A lone phenylalanine, the only aromatic residue in the binding site, lies on a loop among helices rich in alanine and other aliphatic residues. This largely nonpolar patch, which also carries a few charges, belongs to a gene transfer agent family protein from Pseudomonadota.

Target sequence: MANRLRGESEITLGGVTYRLRPTFAAIMEIEDRLGGVVPLAVRAARGEFGLKDLTVIVWATLNAVEGQKLELAAVGDFILERGIAETTPMVRDVLTQILGGSHDGG

Starting minibinder, 87 residues: MSLKEEILEIFKKIVDKFVEEAKENYGNFDPDFLKKNVKALIQFSLDIFFLVYLPDIDDEEDKEELKDEILKKLNKYIDEKFKEKFQ

All structures and binding outcomes here were estimated by computation, and none was measured.

The starting binder met the target mainly through its second helix, from Phe33 to Tyr53. From its first helix, Ile14, Lys17 and Phe18 reached the target around Arg46 and Gly47. Each new design was made from the best design so far, and its edits were kept only if they improved on it.

## Design 1: F44Q/I48S

Under F44Q/I48S, the predicted interface became far weaker. Binder Phe44 had rested among target Phe49, Thr88, Val91, Arg92 and Leu95, while binder Ile48 covered target Ala41, Ala45 and Leu95. With both made polar, the binder could not be placed reliably. Losing nonpolar cover was the likely cause, though the two edits could not be judged separately.

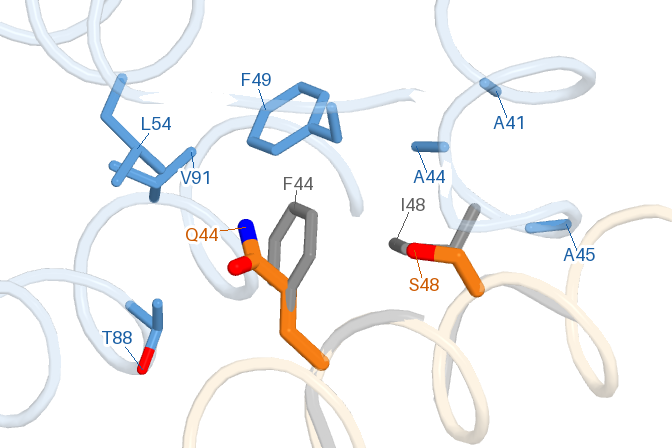
F44Q/I48S laid onto the earlier pose, with old side chains gray, new ones orange and target residues, including Ala45, Phe49 and Val91, blue. Only one of the repeated predictions is pictured each time, with dashes for its possible hydrogen bonds; the discussion ignores those that don't recur across predictions.

## Design 2: D47A

Adding D47A was predicted to weaken binding. Binder Asp47 had formed a salt bridge with target Arg92. Alanine still touched the arginine but could not pair with its charge, which suggested that the pairing mattered.

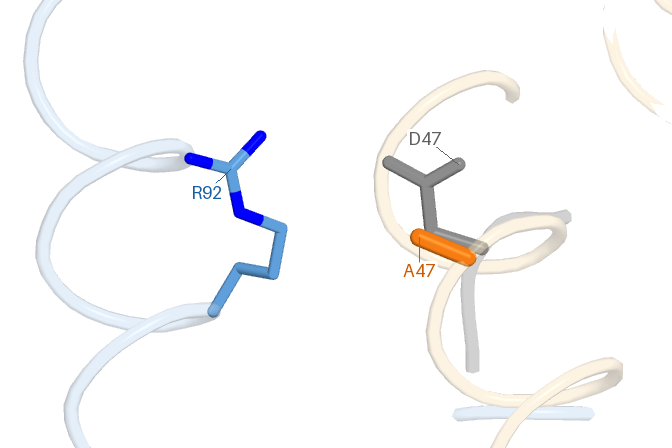
D47A beside target Arg92.

## Design 3: F11I/I48L

F11I/I48L left the modelled hold on the target about as it was. Binder position 11, on the first helix, only grazed target Ala45 with either side chain. Leu48 kept the partners of isoleucine and added target Ala44, while small contacts came and went elsewhere. A similar aliphatic side chain seemed acceptable here, but neither edit was kept.

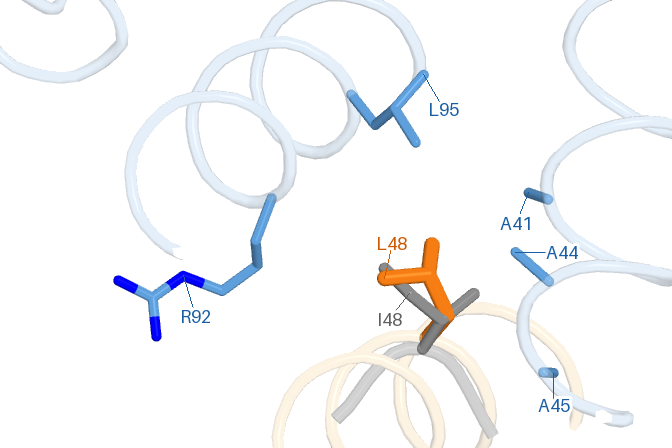
I48L among target Ala41, Ala44, Ala45, Arg92 and Leu95.

## Design 4: L51Y

The predicted affinity of L51Y came out about even with the best design so far. Binder Leu51 had leaned on target Leu99. Tyrosine did too, and also reached target Thr96 and hydrogen-bonded to its backbone. Binder Phe44 and Val52, however, lost target Leu95 and Ala41 respectively, perhaps cancelling the gain.

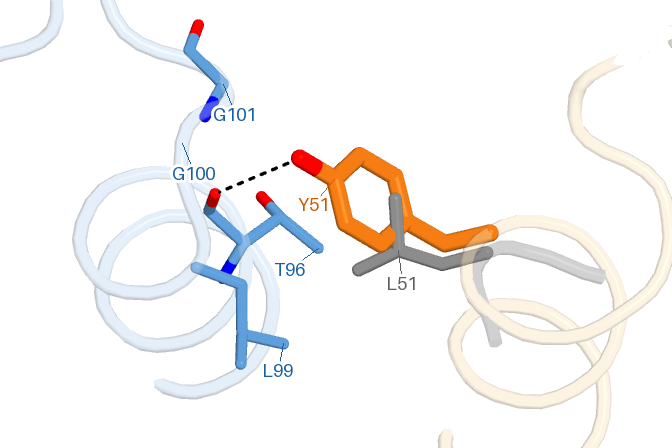
L51Y near target Thr96 and Leu99.

## Design 5: K17N/F44E

With K17N/F44E in place, computed binding fell sharply, and no dependable complex emerged. Binder Lys17 had hydrogen-bonded to the backbone of target Gly47, which the shorter asparagine might not reach. Glutamate in place of Phe44 would bring a charge against largely nonpolar surface, where shedding water is costly. Either could have contributed.

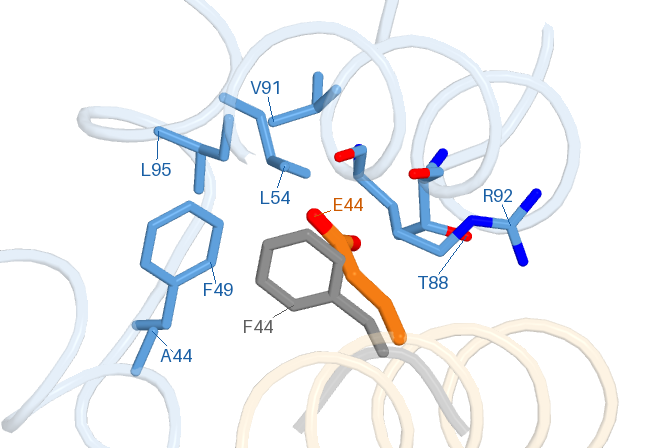
F44E laid onto the earlier pose, near target Phe49, Thr88, Val91, Arg92 and Leu95.

## Design 6: F44T/D47Q

Under F44T/D47Q, the modelled interface was much weaker and its geometry uncertain. Threonine offered little of the bulk of binder Phe44, and glutamine lacked the charge that Asp47 had presented to target Arg92. The design probably sacrificed both packing and a salt bridge.

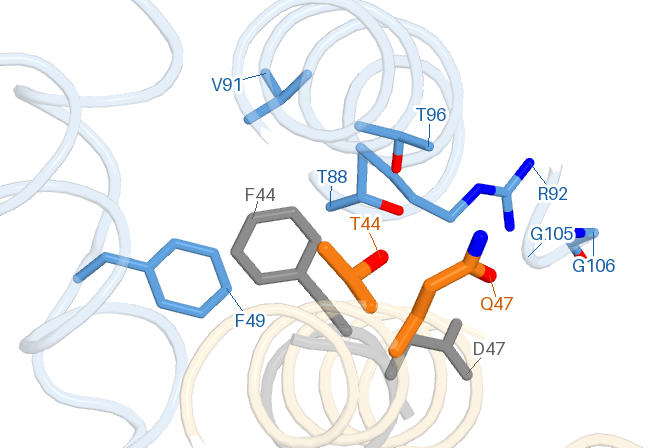
F44T/D47Q with target Phe49, Thr88, Val91 and Arg92.

## Design 7: F49Y/Y53F

Adding F49Y/Y53F made predicted binding tighter. Both binder positions, late in the second helix, stayed against target Ala45, and Phe53 also reached target Val42. A ring without a hydroxyl may have suited that nonpolar neighbour, although neither edit was tested alone. Both were carried forward.

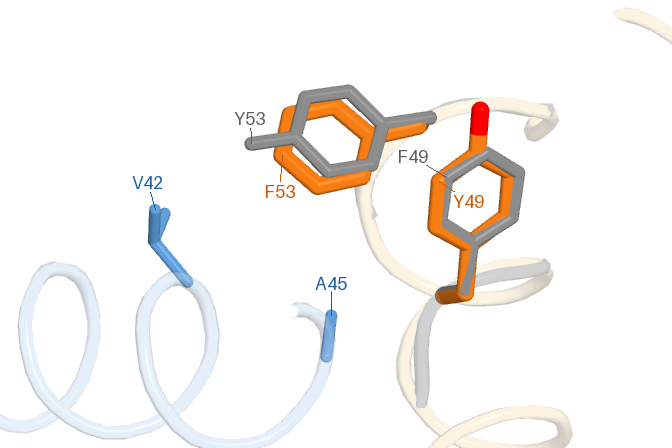
F49Y/Y53F beside target Val42 and Ala45.

## Design 8: I14W/F44R

I14W/F44R left the computed hold far looser than in Design 7, with no trustworthy placement of the binder. Its Ile14 had lain against target Arg46 and Gly47, where tryptophan would need more room. Arginine at binder position 44 would put a positive charge on nonpolar surface near target Arg92, another plausible penalty.

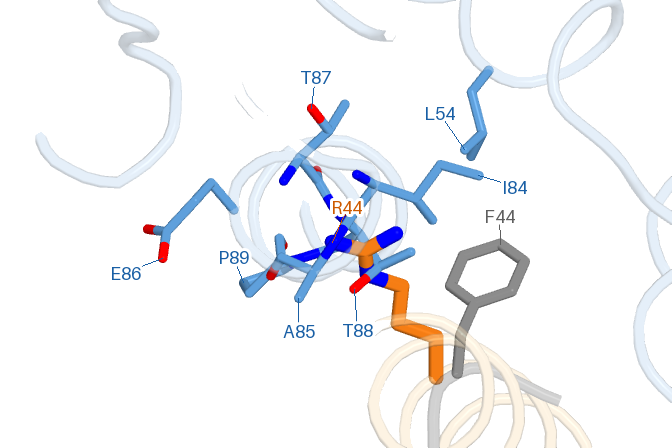
F44R laid onto the earlier pose, near target Leu54, Ile84, Ala85 and Thr88.

## Design 9: I14W/A40T

The predicted affinity of I14W/A40T came out far behind the best design so far. Binder Trp14 no longer lay against target Gly47, but kept Arg46 and hydrogen-bonded to its backbone. Thr40 met target Ala85 as alanine had, and binder Leu51 gained target Gly101. These contacts did not explain so large a loss.

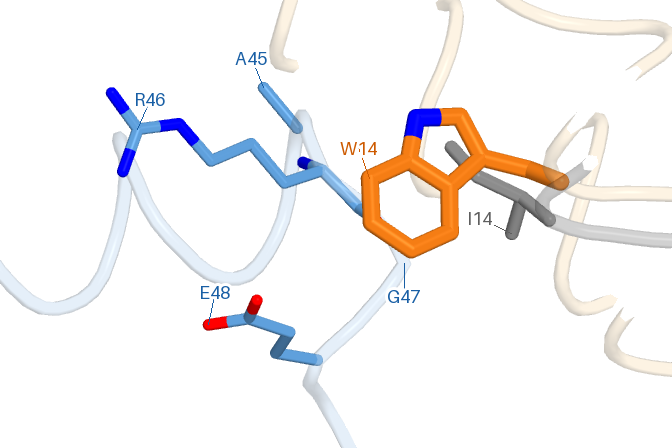
I14W beside target Ala45, Arg46, Gly47 and Glu48.

## Design 10: I48V/F53W

With I48V/F53W in place, modelled binding fell. The shorter Val48 kept target Ala41 and Ala45 but lost Leu95, while Trp53 kept target Val42 but lost Ala45. Each edit gave up nonpolar contact, so either might have been responsible.

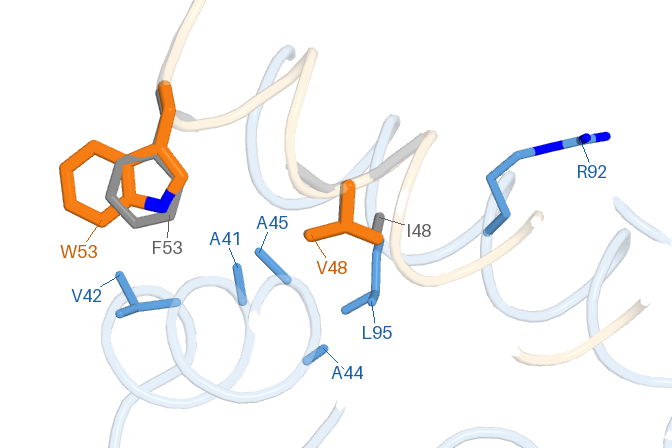
I48V/F53W with target Ala41, Val42, Ala45 and Leu95.

## Design 11: K36R

Under K36R, the predicted interface was neither clearly stronger nor weaker. Arginine, early in the binder's second helix, kept the contact of lysine with target Ala85 and added a salt bridge to Glu86. Competition from water may have limited its worth, and the edit was set aside.

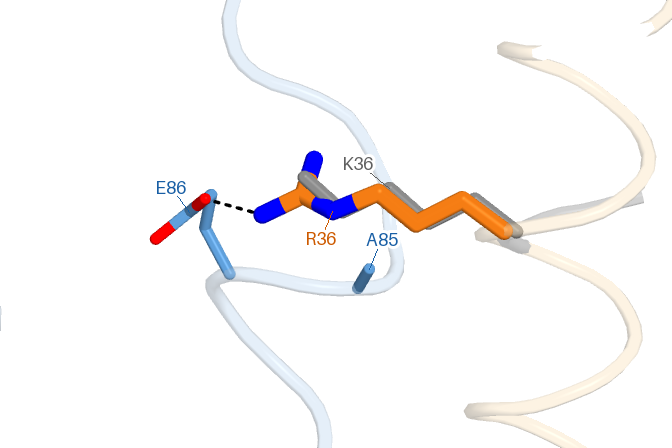
K36R beside target Ala85 and Glu86.

## Design 12: S45M

Adding S45M was predicted to make binding far weaker. Binder Ser45 had hydrogen-bonded to the backbone of target Ala44. Methionine exchanged that bond for contact with target Gly47 and Phe49, apparently a poor trade at a spot so close to the target's main chain.

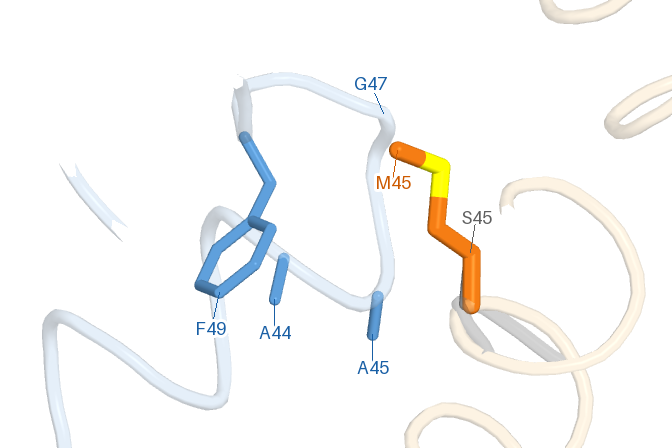
S45M among target Ala44, Ala45, Gly47 and Phe49.

## Design 13: D47K/I48V

D47K/I48V left the expected hold much looser, and the binder's position was unresolved. Lysine replaced the partner of target Arg92 with a like charge, while valine shortened the side chain that had reached target Leu95. Repulsion and poorer packing may have acted together.

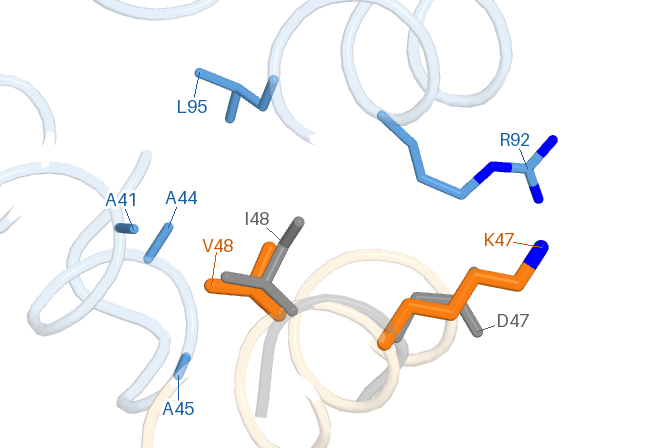
D47K/I48V laid onto the earlier pose, near target Ala41, Ala45, Arg92 and Leu95.

## Design 14: S45L

The computed affinity of S45L came out far behind the best design so far. Leucine touched target Ala44 and Phe49, but the serine's hydrogen bond was gone, and binder Leu41 lost target Ile84. As with methionine, a larger nonpolar side chain seemed unable to stand in for a small hydrogen-bonding one.

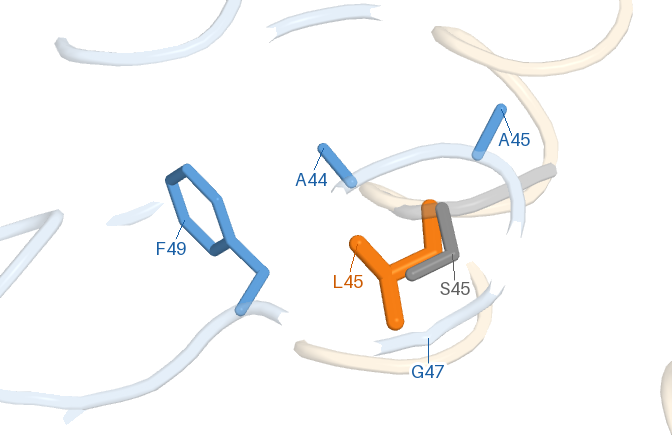
S45L among target Ala44, Ala45, Gly47 and Phe49.

## Design 15: K36R/I48F

With K36R/I48F in place, predicted binding rose. Binder Phe48 retained target Ala41, Ala45 and Leu95 and extended to Ala44 and Arg92, whereas Arg36 only brushed target Ala85. Elsewhere, binder Tyr26 gained target Leu80, while binder Phe44 and Leu51 lost target Leu95 and Leu99 respectively. Since K36R alone had changed little, the broad ring at position 48 probably supplied the gain. Both edits were carried forward.

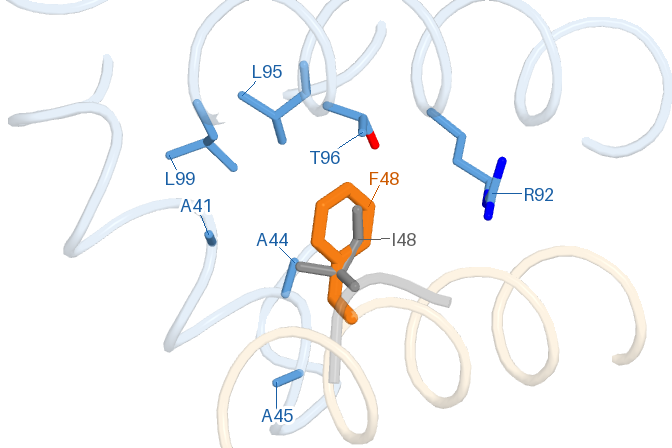
I48F among target Ala41, Ala44, Ala45, Arg92 and Leu95.

## Design 16: F44W/V52F

Under F44W/V52F, the modelled interface became far weaker than in Design 15, and no reliable arrangement was found. Binder Phe44 had fitted among target Phe49, Thr88, Val91 and Arg92, and binder Val52 against target Ala41 and Val42. Enlarging either may have crowded the interface.

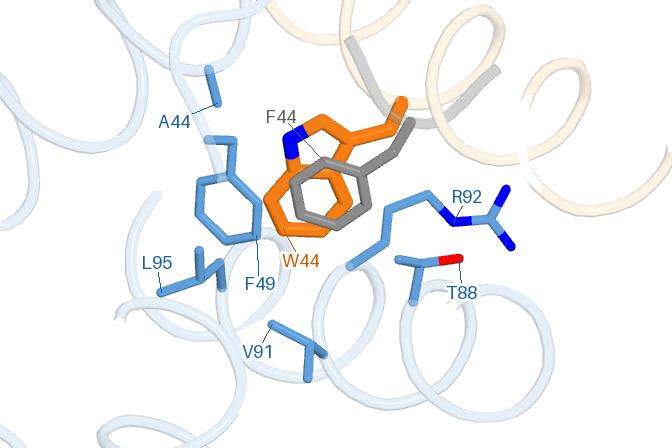
F44W with target Phe49, Thr88, Val91, Arg92 and Leu95.

## Design 17: A40G/L41V

Adding A40G/L41V made computed binding much weaker. Binder Ala40 and Leu41 had sat against target Ala85 and Ile84 respectively. Their smaller replacements scarcely reached the target, and binder Tyr26 lost target Leu80. Thinner packing was a likely cause, and glycine may also have destabilised the helix.

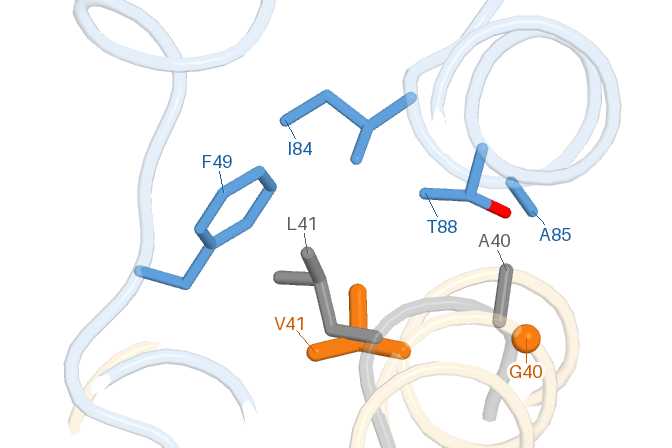
A40G/L41V near target Phe49, Ile84, Ala85 and Thr88.

## Design 18: N37D

N37D left the predicted hold tighter than in the best design so far. Binder Asp37 kept the asparagine's hydrogen bonds to the backbone of target Ile84 and Ala85, stayed against Ile84 and added Gly83. Ile84 and Ala85 begin a target helix, where free backbone NH groups tend to favor a negative charge, a plausible reason for the gain. The edit was carried forward.

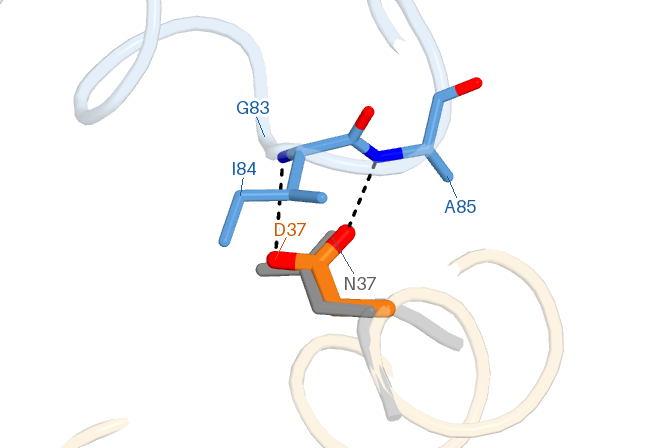
N37D beside target Gly83, Ile84 and Ala85.

## Design 19: L51M

The expected affinity of L51M came out about even with Design 18. Binder Leu51 had by now only skimmed target Thr96 and Leu99. Methionine settled against Thr96 without evident benefit and was not kept.

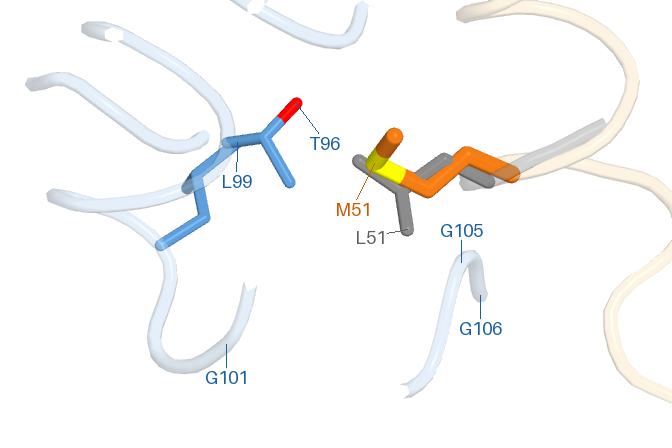
L51M near target Thr96, Leu99 and Gly101.

## What the target wants from a binder

Design 18 was the best overall. It carried K36R/N37D/I48F/F49Y/Y53F and was predicted to bind far better than the start, through a confidently modelled interface.

Final sequence: MSLKEEILEIFKKIVDKFVEEAKENYGNFDPDFLKRDVKALIQFSLDFYFLVFLPDIDDEEDKEELKDEILKKLNKYIDEKFKEKFQ

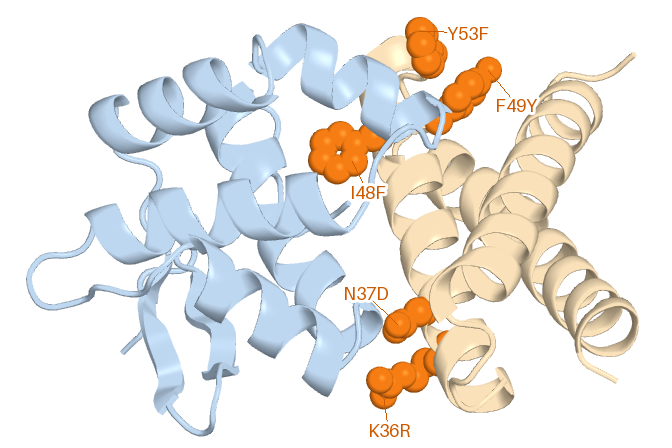
The final complex, with the target pale blue, the binder pale orange and the side chains changed by K36R/N37D/I48F/F49Y/Y53F as orange spheres.

The predictions favored a binder helix with phenylalanine at positions 44 and 48, the first against target Phe49 and Val91 and the second reaching from Ala41 to Leu95. Nonpolar binder residues flanked this core, with Ala40 and Leu41 on target Ala85 and Ile84, and Val52 and Phe53 over target Ala41, Val42 and Ala45. The favored polar residues each had a specific partner: Asp37 at the start of a target helix, Ser45 at the backbone of target Ala44, and Asp47 opposite target Arg92. Binder positions 36 and 51 tolerated the substitutions tried.

The predictions argued against bulky nonpolar residues at binder position 45 and against removing the negative charge at 47. They also disfavored every design that replaced Phe44, shortened residue 48, trimmed 40 and 41, or placed tryptophan at 14 or 53, although those edits always came in pairs and their separate costs remained uncertain.